A binder for this site on the damage-inducible protein DinB, from Thermaceae, faces a mixed chemical problem. The target's helices offer small nonpolar patches among long polar and charged side chains, and a neighboring loop is rich in proline and acidic residues. Any side chain placed against this surface has to make up for the water it displaces, through a close fit or a suitable polar partner.

The target sequence was: MIPLETYLATHLGYTVWATRRTLRAVGRLSPEEYGRDLGTGHGSVRGTLEHMLQADWGWYELLAGENPGLEEPPDPTYYAEFGHLETDYQVILARYQQLAGFLVDPELALYFANSQMHVPWLEASIPKWQGVMNIVSHATYHRGQLATSIRHFGHPPLETDLIDYYIELYGQNPNFLAREQQQN

The starting design, a 72-residue minibinder that met the target with two helices, was: NNLTERQRKFLEQDLEQLYRVLEKNQEWLAEAEKEYADSGGTDEEAAMKVRFTQNKIEKVQAQIAKVEAKLA

This is the structural model for those sequences.
Amino acid sequence: MIPLETYLATHLGYTVWATRRTLRAVGRLSPEEYGRDLGTGHGSVRGTLEHMLQADWGWYELLAGENPGLEEPPDPTYYAEFGHLETDYQVILARYQQLAGFLVDPELALYFANSQMHVPWLEASIPKWQGVMNIVSHATYHRGQLATSIRHFGHPPLETDLIDYYIELYGQNPNFLAREQQQN
Amino acid sequence: NNLTERQRKFLEQDLEQLYRVLEKNQEWLAEAEKEYADSGGTDEEAAMKVRFTQNKIEKVQAQIAKVEAKLA
Repeated sequence: MIPLETYLATHLGYTVWATRRTLRAVGRLSPEEYGRDLGTGHGSVRGTLEHMLQADWGWYELLAGENPGLEEPPDPTYYAEFGHLETDYQVILARYQQLAGFLVDPELALYFANSQMHVPWLEASIPKWQGVMNIVSHATYHRGQLATSIRHFGHPPLETDLIDYYIELYGQNPNFLAREQQQN
Repeated sequence: NNLTERQRKFLEQDLEQLYRVLEKNQEWLAEAEKEYADSGGTDEEAAMKVRFTQNKIEKVQAQIAKVEAKLA
């Protein structure tokens, strides 16, 4: 049986790991490739990343009730510089990594997962475990879009599949956590 | 309450990333301060960059302090 704390912490860790790999892959693009309008839902690699950053920023504030360590840029072209976007995204990813580190405690995980969060634009309250799963799913969706764009420019995509995270996390033993906990 | 080994590892990784973010923003602050000084203190866009970057540094430093307190 996989405990709730393991499930939540693992999948927060996954989205951090996968997004950092995606940011590294985007860092290989030229500034022109980064900003080029591809006709995608958010225009460009830049546009997709800006959307992802703003979504994760908003979700973190709802989950934690605090600013992650960011300030709204005064200039709408601030994220035309990939280094600015990456640096700000790393702040949010560090907050998710910290949350994953605390959710390995079974009592904290249970309390957190069942705590309610108000989502203003939905006029609803949901349990925070659903907020976490939405964060992970939303980023995964857009990373798929970015992988296609990166391949279009002729760059090799970095692997971001969940199964590869499990393999890396447990070495060549993808059921390590399940096996250890169930053997007792 | 003592940290588990896994919790400590997560916090150490977070701290490492936050220090990289701090370093980048300190570099950008120095650049904006130079632009402002070079204008004789009249470049309003440079002044806004200085305030924005100072505010971001303060927020990142607050997060670093929280992580360091948990590791102590």

All structures and binding outcomes here came from computational predictions of the complex, and none was measured. Each variant carried one replacement and was compared with the template, meaning the best design up to that point.

K56->R was predicted to render the binder less potent. In the template, this lysine on the binder's second helix formed a hydrogen bond to target Y78 and a salt bridge with target D88. The arginine variant could not be placed reliably on the target. The charge was unchanged, so the broader guanidinium group may have fitted poorly between those partners.

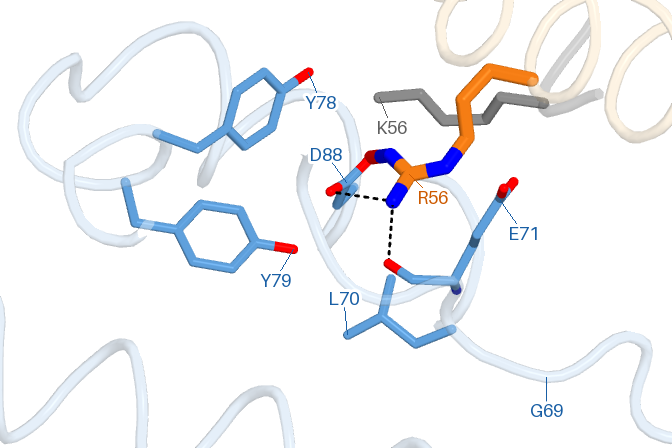
K56->R near target Y78 and D88, with the old side chain in gray, the new one in orange and target residues in blue. The close-ups each come from a single predicted structure, whose polar contacts are dashed; a bond that most other predictions lack is treated as absent in the text.

The binder with Q63->A underperformed the template in the prediction. The glutamine, also on the second helix, had lain against target P68 and R95 and hydrogen-bonded to R95 and the backbone of N67. With alanine, the binding pose became uncertain. A lone methyl group was probably too short to offer anything in exchange for those contacts.

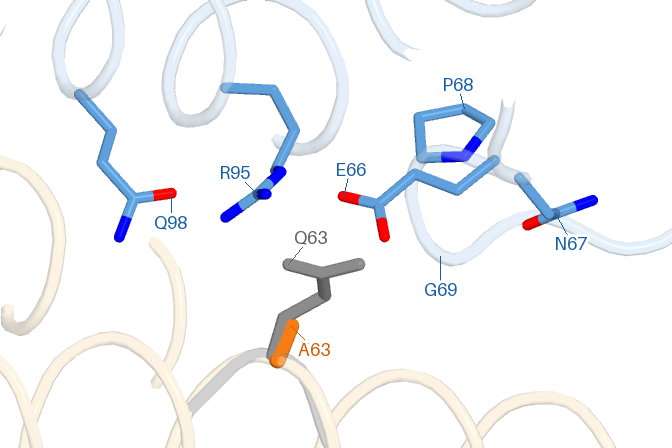
Q63->A laid onto the template's pose, near target N67, P68 and R95.

A variant carrying W28->S was modelled as a weaker binder than the template. On the first helix, the tryptophan had covered target G83, H84 and T87, and without it no dependable complex emerged. Glycine leaves room for a flat ring to approach a helix closely, and serine presumably left that surface bare.

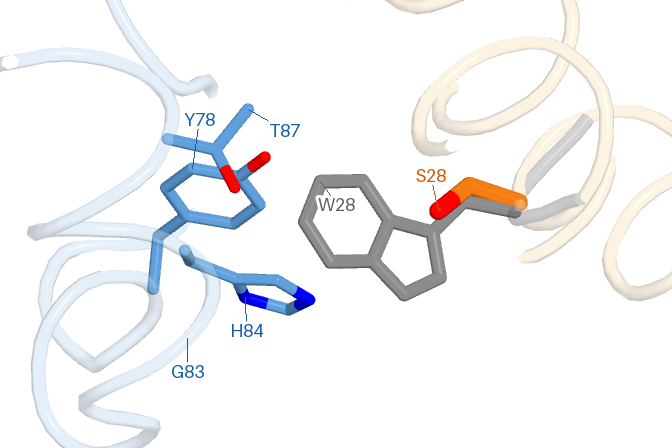
W28->S laid onto the template's pose, near target G83, H84 and T87.

V60->Y lowered the binder's predicted potency. The valine, on the second helix, had only grazed target G69 and V91, yet the tyrosine variant had no well-defined pose. Light contact does not guarantee spare room, and the ring may have crowded the interface.

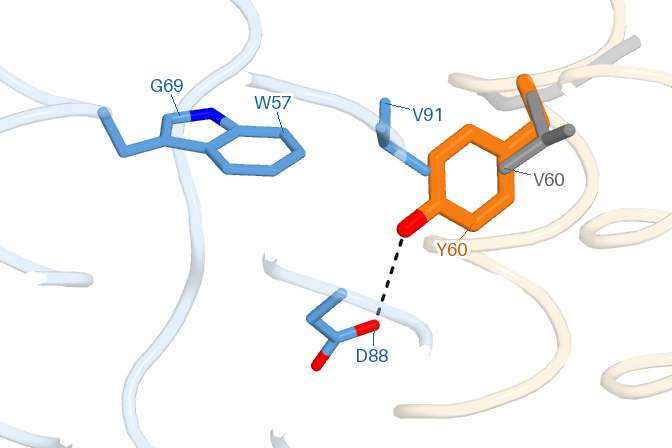
V60->Y near target W57, G69, D88 and V91.

The binder with M48->V roughly matched the template in computed binding. Both side chains rested on P74 in the target's loop, suggesting that a smaller nonpolar group sufficed there. Elsewhere, binder K24 and V67 gained contact with target T87 and Q98, respectively. Binder L11 left target F102, binder Q63 lost its bond to target N67, and binder E45 no longer sat near the like-charged target D75. These shifts brought no clear net gain, and methionine was retained.

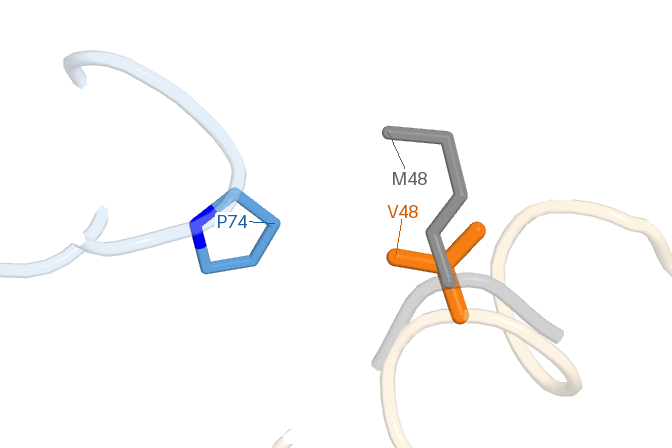
M48->V beside target P74.

A variant carrying Q13->L was expected to bind less well than the template. The glutamine, on the first helix, had hydrogen-bonded to target Q97, and the leucine variant could not be positioned with confidence. Leucine is similar in size but has no polar group, so the missing bond was a plausible cause.

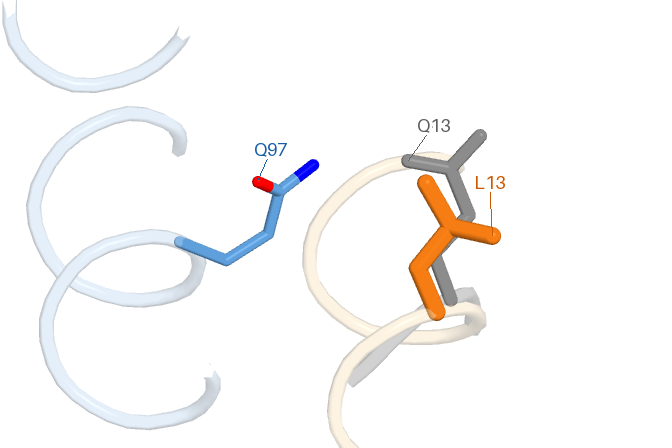
Q13->L laid onto the template's pose, beside target Q97.

K66->L made the binder less potent in the model. This lysine on the second helix had formed a salt bridge with the target's E66, which happens to share its number. The leucine variant gave no trustworthy pose, perhaps because a hydrocarbon side chain offered the carboxylate no partner.

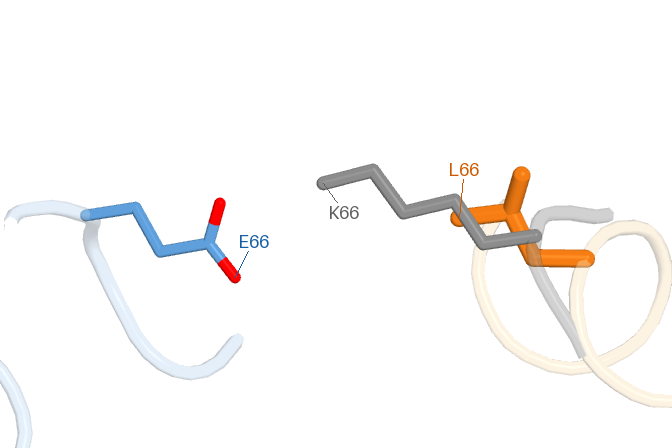
Binder K66->L beside target E66.

The binder with W28->N fell short of the template's predicted binding, and its placement was unresolved. Asparagine is larger than serine but still cannot span target G83, H84 and T87 as the indole did. Together, the two replacements suggested that this patch called for a broad, largely nonpolar surface.

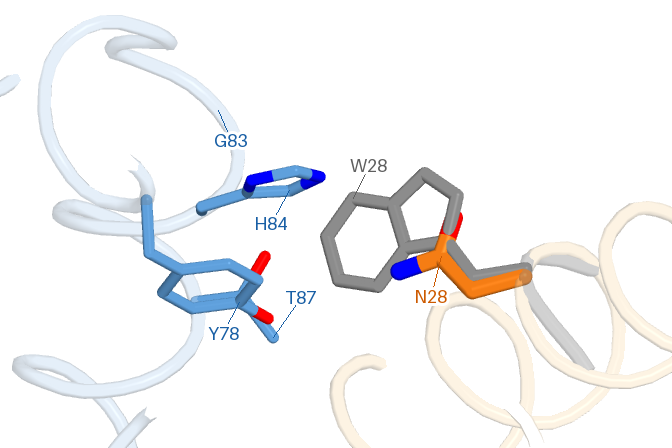
W28->N laid onto the template's pose, near target G83, H84 and T87.

A variant carrying K66->Y was computed to bind more weakly than the template. Tyrosine can donate a hydrogen bond, but it cannot reproduce the salt bridge to target E66, and no reliable pose was found. As with leucine, the lost charge may have mattered in this template.

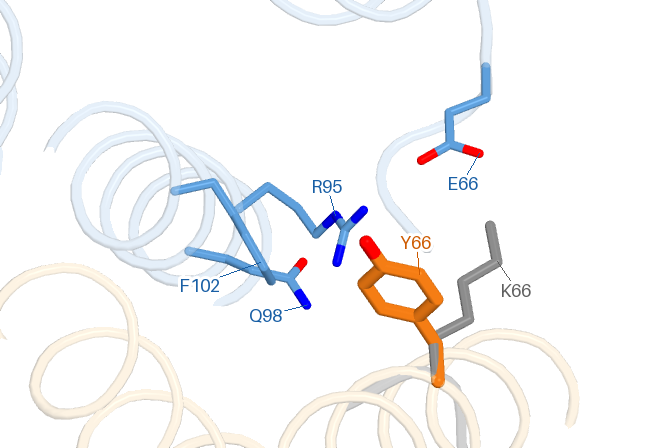
Binder K66->Y laid onto the template's pose, near target E66, R95, Q98 and F102.

Q63->T reduced the binder's expected potency and left its orientation in doubt. Threonine is polar, but it is short and branches close to the backbone, which also suits a helix less well. Like alanine, it probably lacked the reach that had brought glutamine to target N67, P68 and R95.

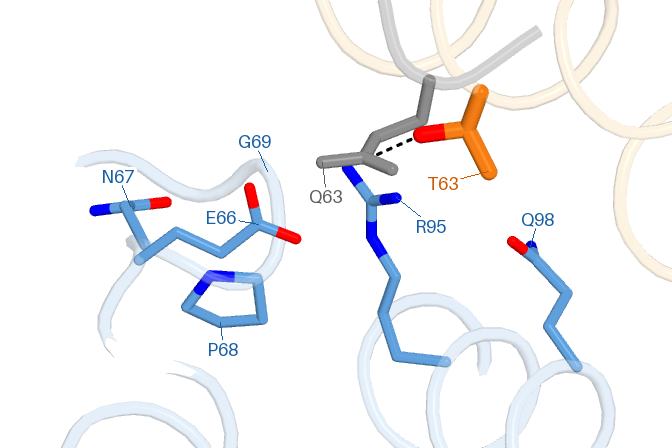
Q63->T near target N67, P68 and R95.

The binder with K56->G trailed the template in predicted binding and had no settled pose. Glycine removed the side chain that had linked target Y78 and D88. Its flexibility may also have loosened the binder's second helix, and the two effects could not be separated.

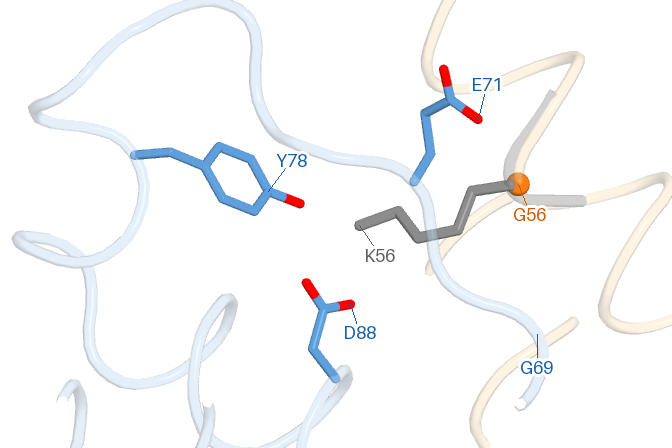
K56->G laid onto the template's pose, near target Y78 and D88.

A variant carrying K56->E was predicted to bind worse than the template, again without a dependable complex. The replacement put a negative charge where lysine had paired with target D88, with target E71 also nearby, so repulsion was likely. Taken with arginine and glycine, it suggested that this position depended on both the charge and the shape of lysine.

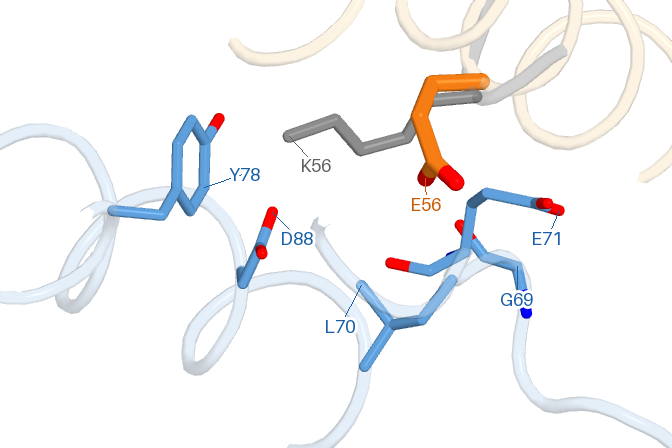
K56->E laid onto the template's pose, near target E71, Y78 and D88.

N55->R left the binder less potent in the prediction. The asparagine, on the second helix, had lain against target E71. Arginine might seem a natural partner for that glutamate, but the variant's pose was uncertain and the contacts did not explain the result.

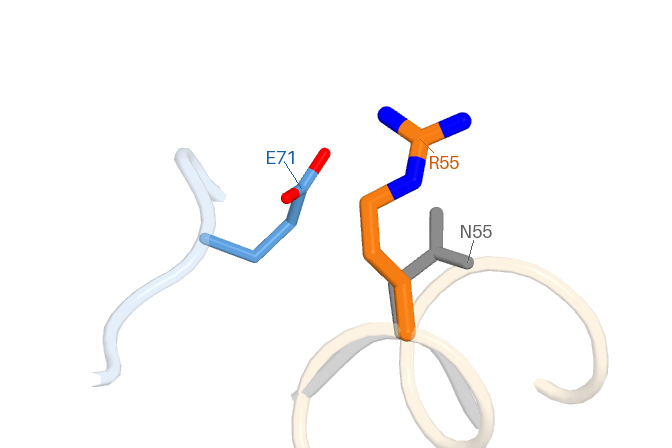
N55->R beside target E71.

The binder with Q63->F was predicted to outbind the template by a wide margin. Glutamine's hydrogen bonds and its contact with target P68 disappeared, and the phenyl ring settled against V91, A94, R95 and Q98 on the target helix. Those small nonpolar residues and the aliphatic stems of the longer ones probably made a good bed for a ring, one that alanine and threonine were too small to fill.

The interface also shifted elsewhere. Binder D14 gained a salt bridge with target R20 and hydrogen bonds to Q97 and Q98, which may have contributed. Binder L11 lost contact with target F102, and the bridge from binder K66 to target E66 opened, so that pairing was evidently dispensable in this arrangement. This variant became the template.

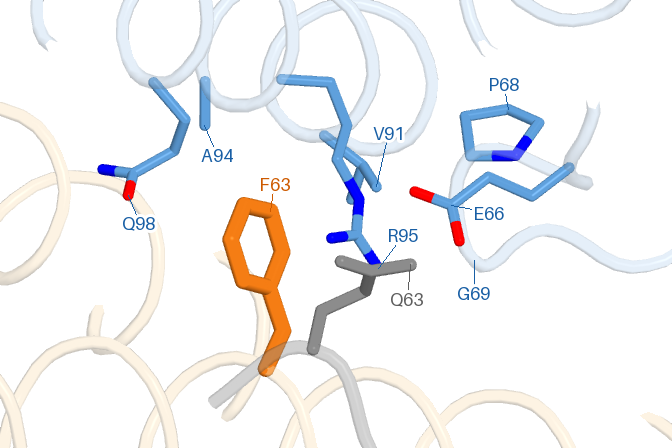
Q63->F near target P68, V91, A94, R95 and Q98.

A variant adding V21->A was modelled as binding far more weakly than the new template. On the first helix, valine had fitted against target T87 and V91, which alanine only brushed. Binder F10 also lost contact with target A100, while binder D14 lost its salt bridge to target R20 and its hydrogen bond to Q97. Removing two methyl groups thus seemed to loosen the helix well beyond the replacement, and valine was kept.

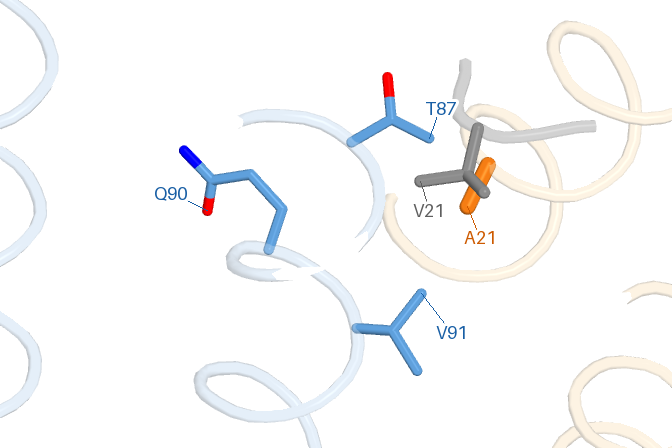
V21->A near target T87, Q90 and V91.

Q17->Y rendered the binder more potent in the prediction. In the template, this first-helix glutamine lay against target Q90. Tyrosine kept that contact and also reached target R20, although binder F10 lost touch with target A100. An aromatic face can sit favorably against arginine while its hydroxyl stays compatible with polar surroundings, which may explain the gain. The replacement was carried forward.

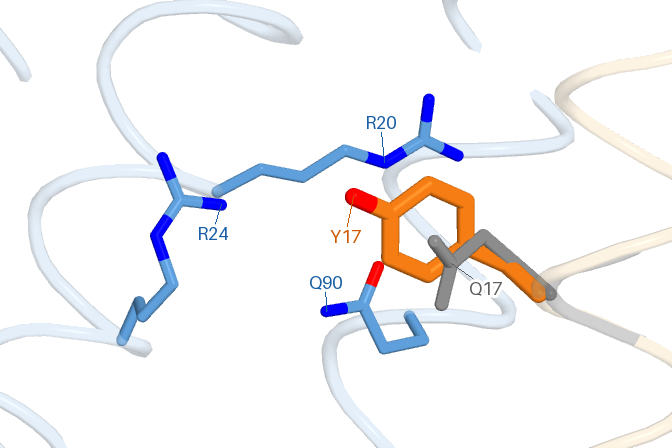
Q17->Y near target R20, R24 and Q90.

The best design overall carried Q17->Y/Q63->F. Its predicted binding was far better than that of the starting design, and its interface was modelled with confidence.

Its sequence was: NNLTERQRKFLEQDLEYLYRVLEKNQEWLAEAEKEYADSGGTDEEAAMKVRFTQNKIEKVQAFIAKVEAKLA

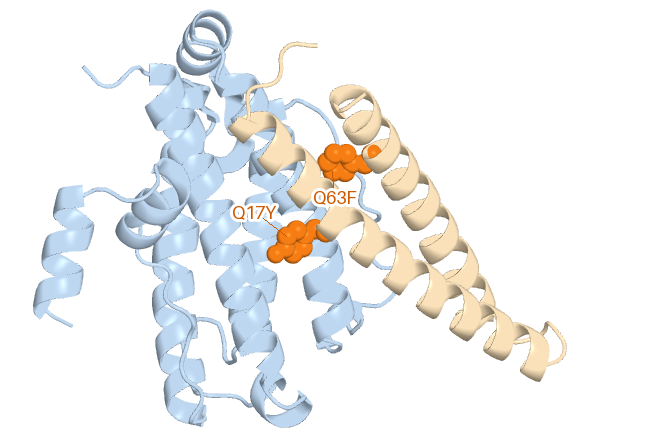
The whole final complex, with the target in pale blue, the binder in pale orange and the side chains that differ from the start as orange spheres.

For this target, the predictions favored close coverage of its helical surface. That meant an aromatic ring at binder position 63 against target V91, A94, R95 and Q98, tyrosine at 17 against target R20 and Q90, valine at 21 against target T87 and V91, and tryptophan at 28 over target G83, H84 and T87. They also favored specific polar partners: lysine at binder position 56 for target Y78 and D88, and glutamine at 13 for target Q97. Binder D14 added polar links to target R20, Q97 and Q98, and binder F52 and K59 engaged the target's acidic loop, though none of these was varied. Position 48 accepted either methionine or valine.

The predictions disfavored small side chains at binder positions 21, 28 and 63, leucine at 13, arginine at 55 and tyrosine at 60. They also went against every replacement tried at 56, even one that kept the charge, and against uncharged residues at 66, at least while glutamine occupied position 63.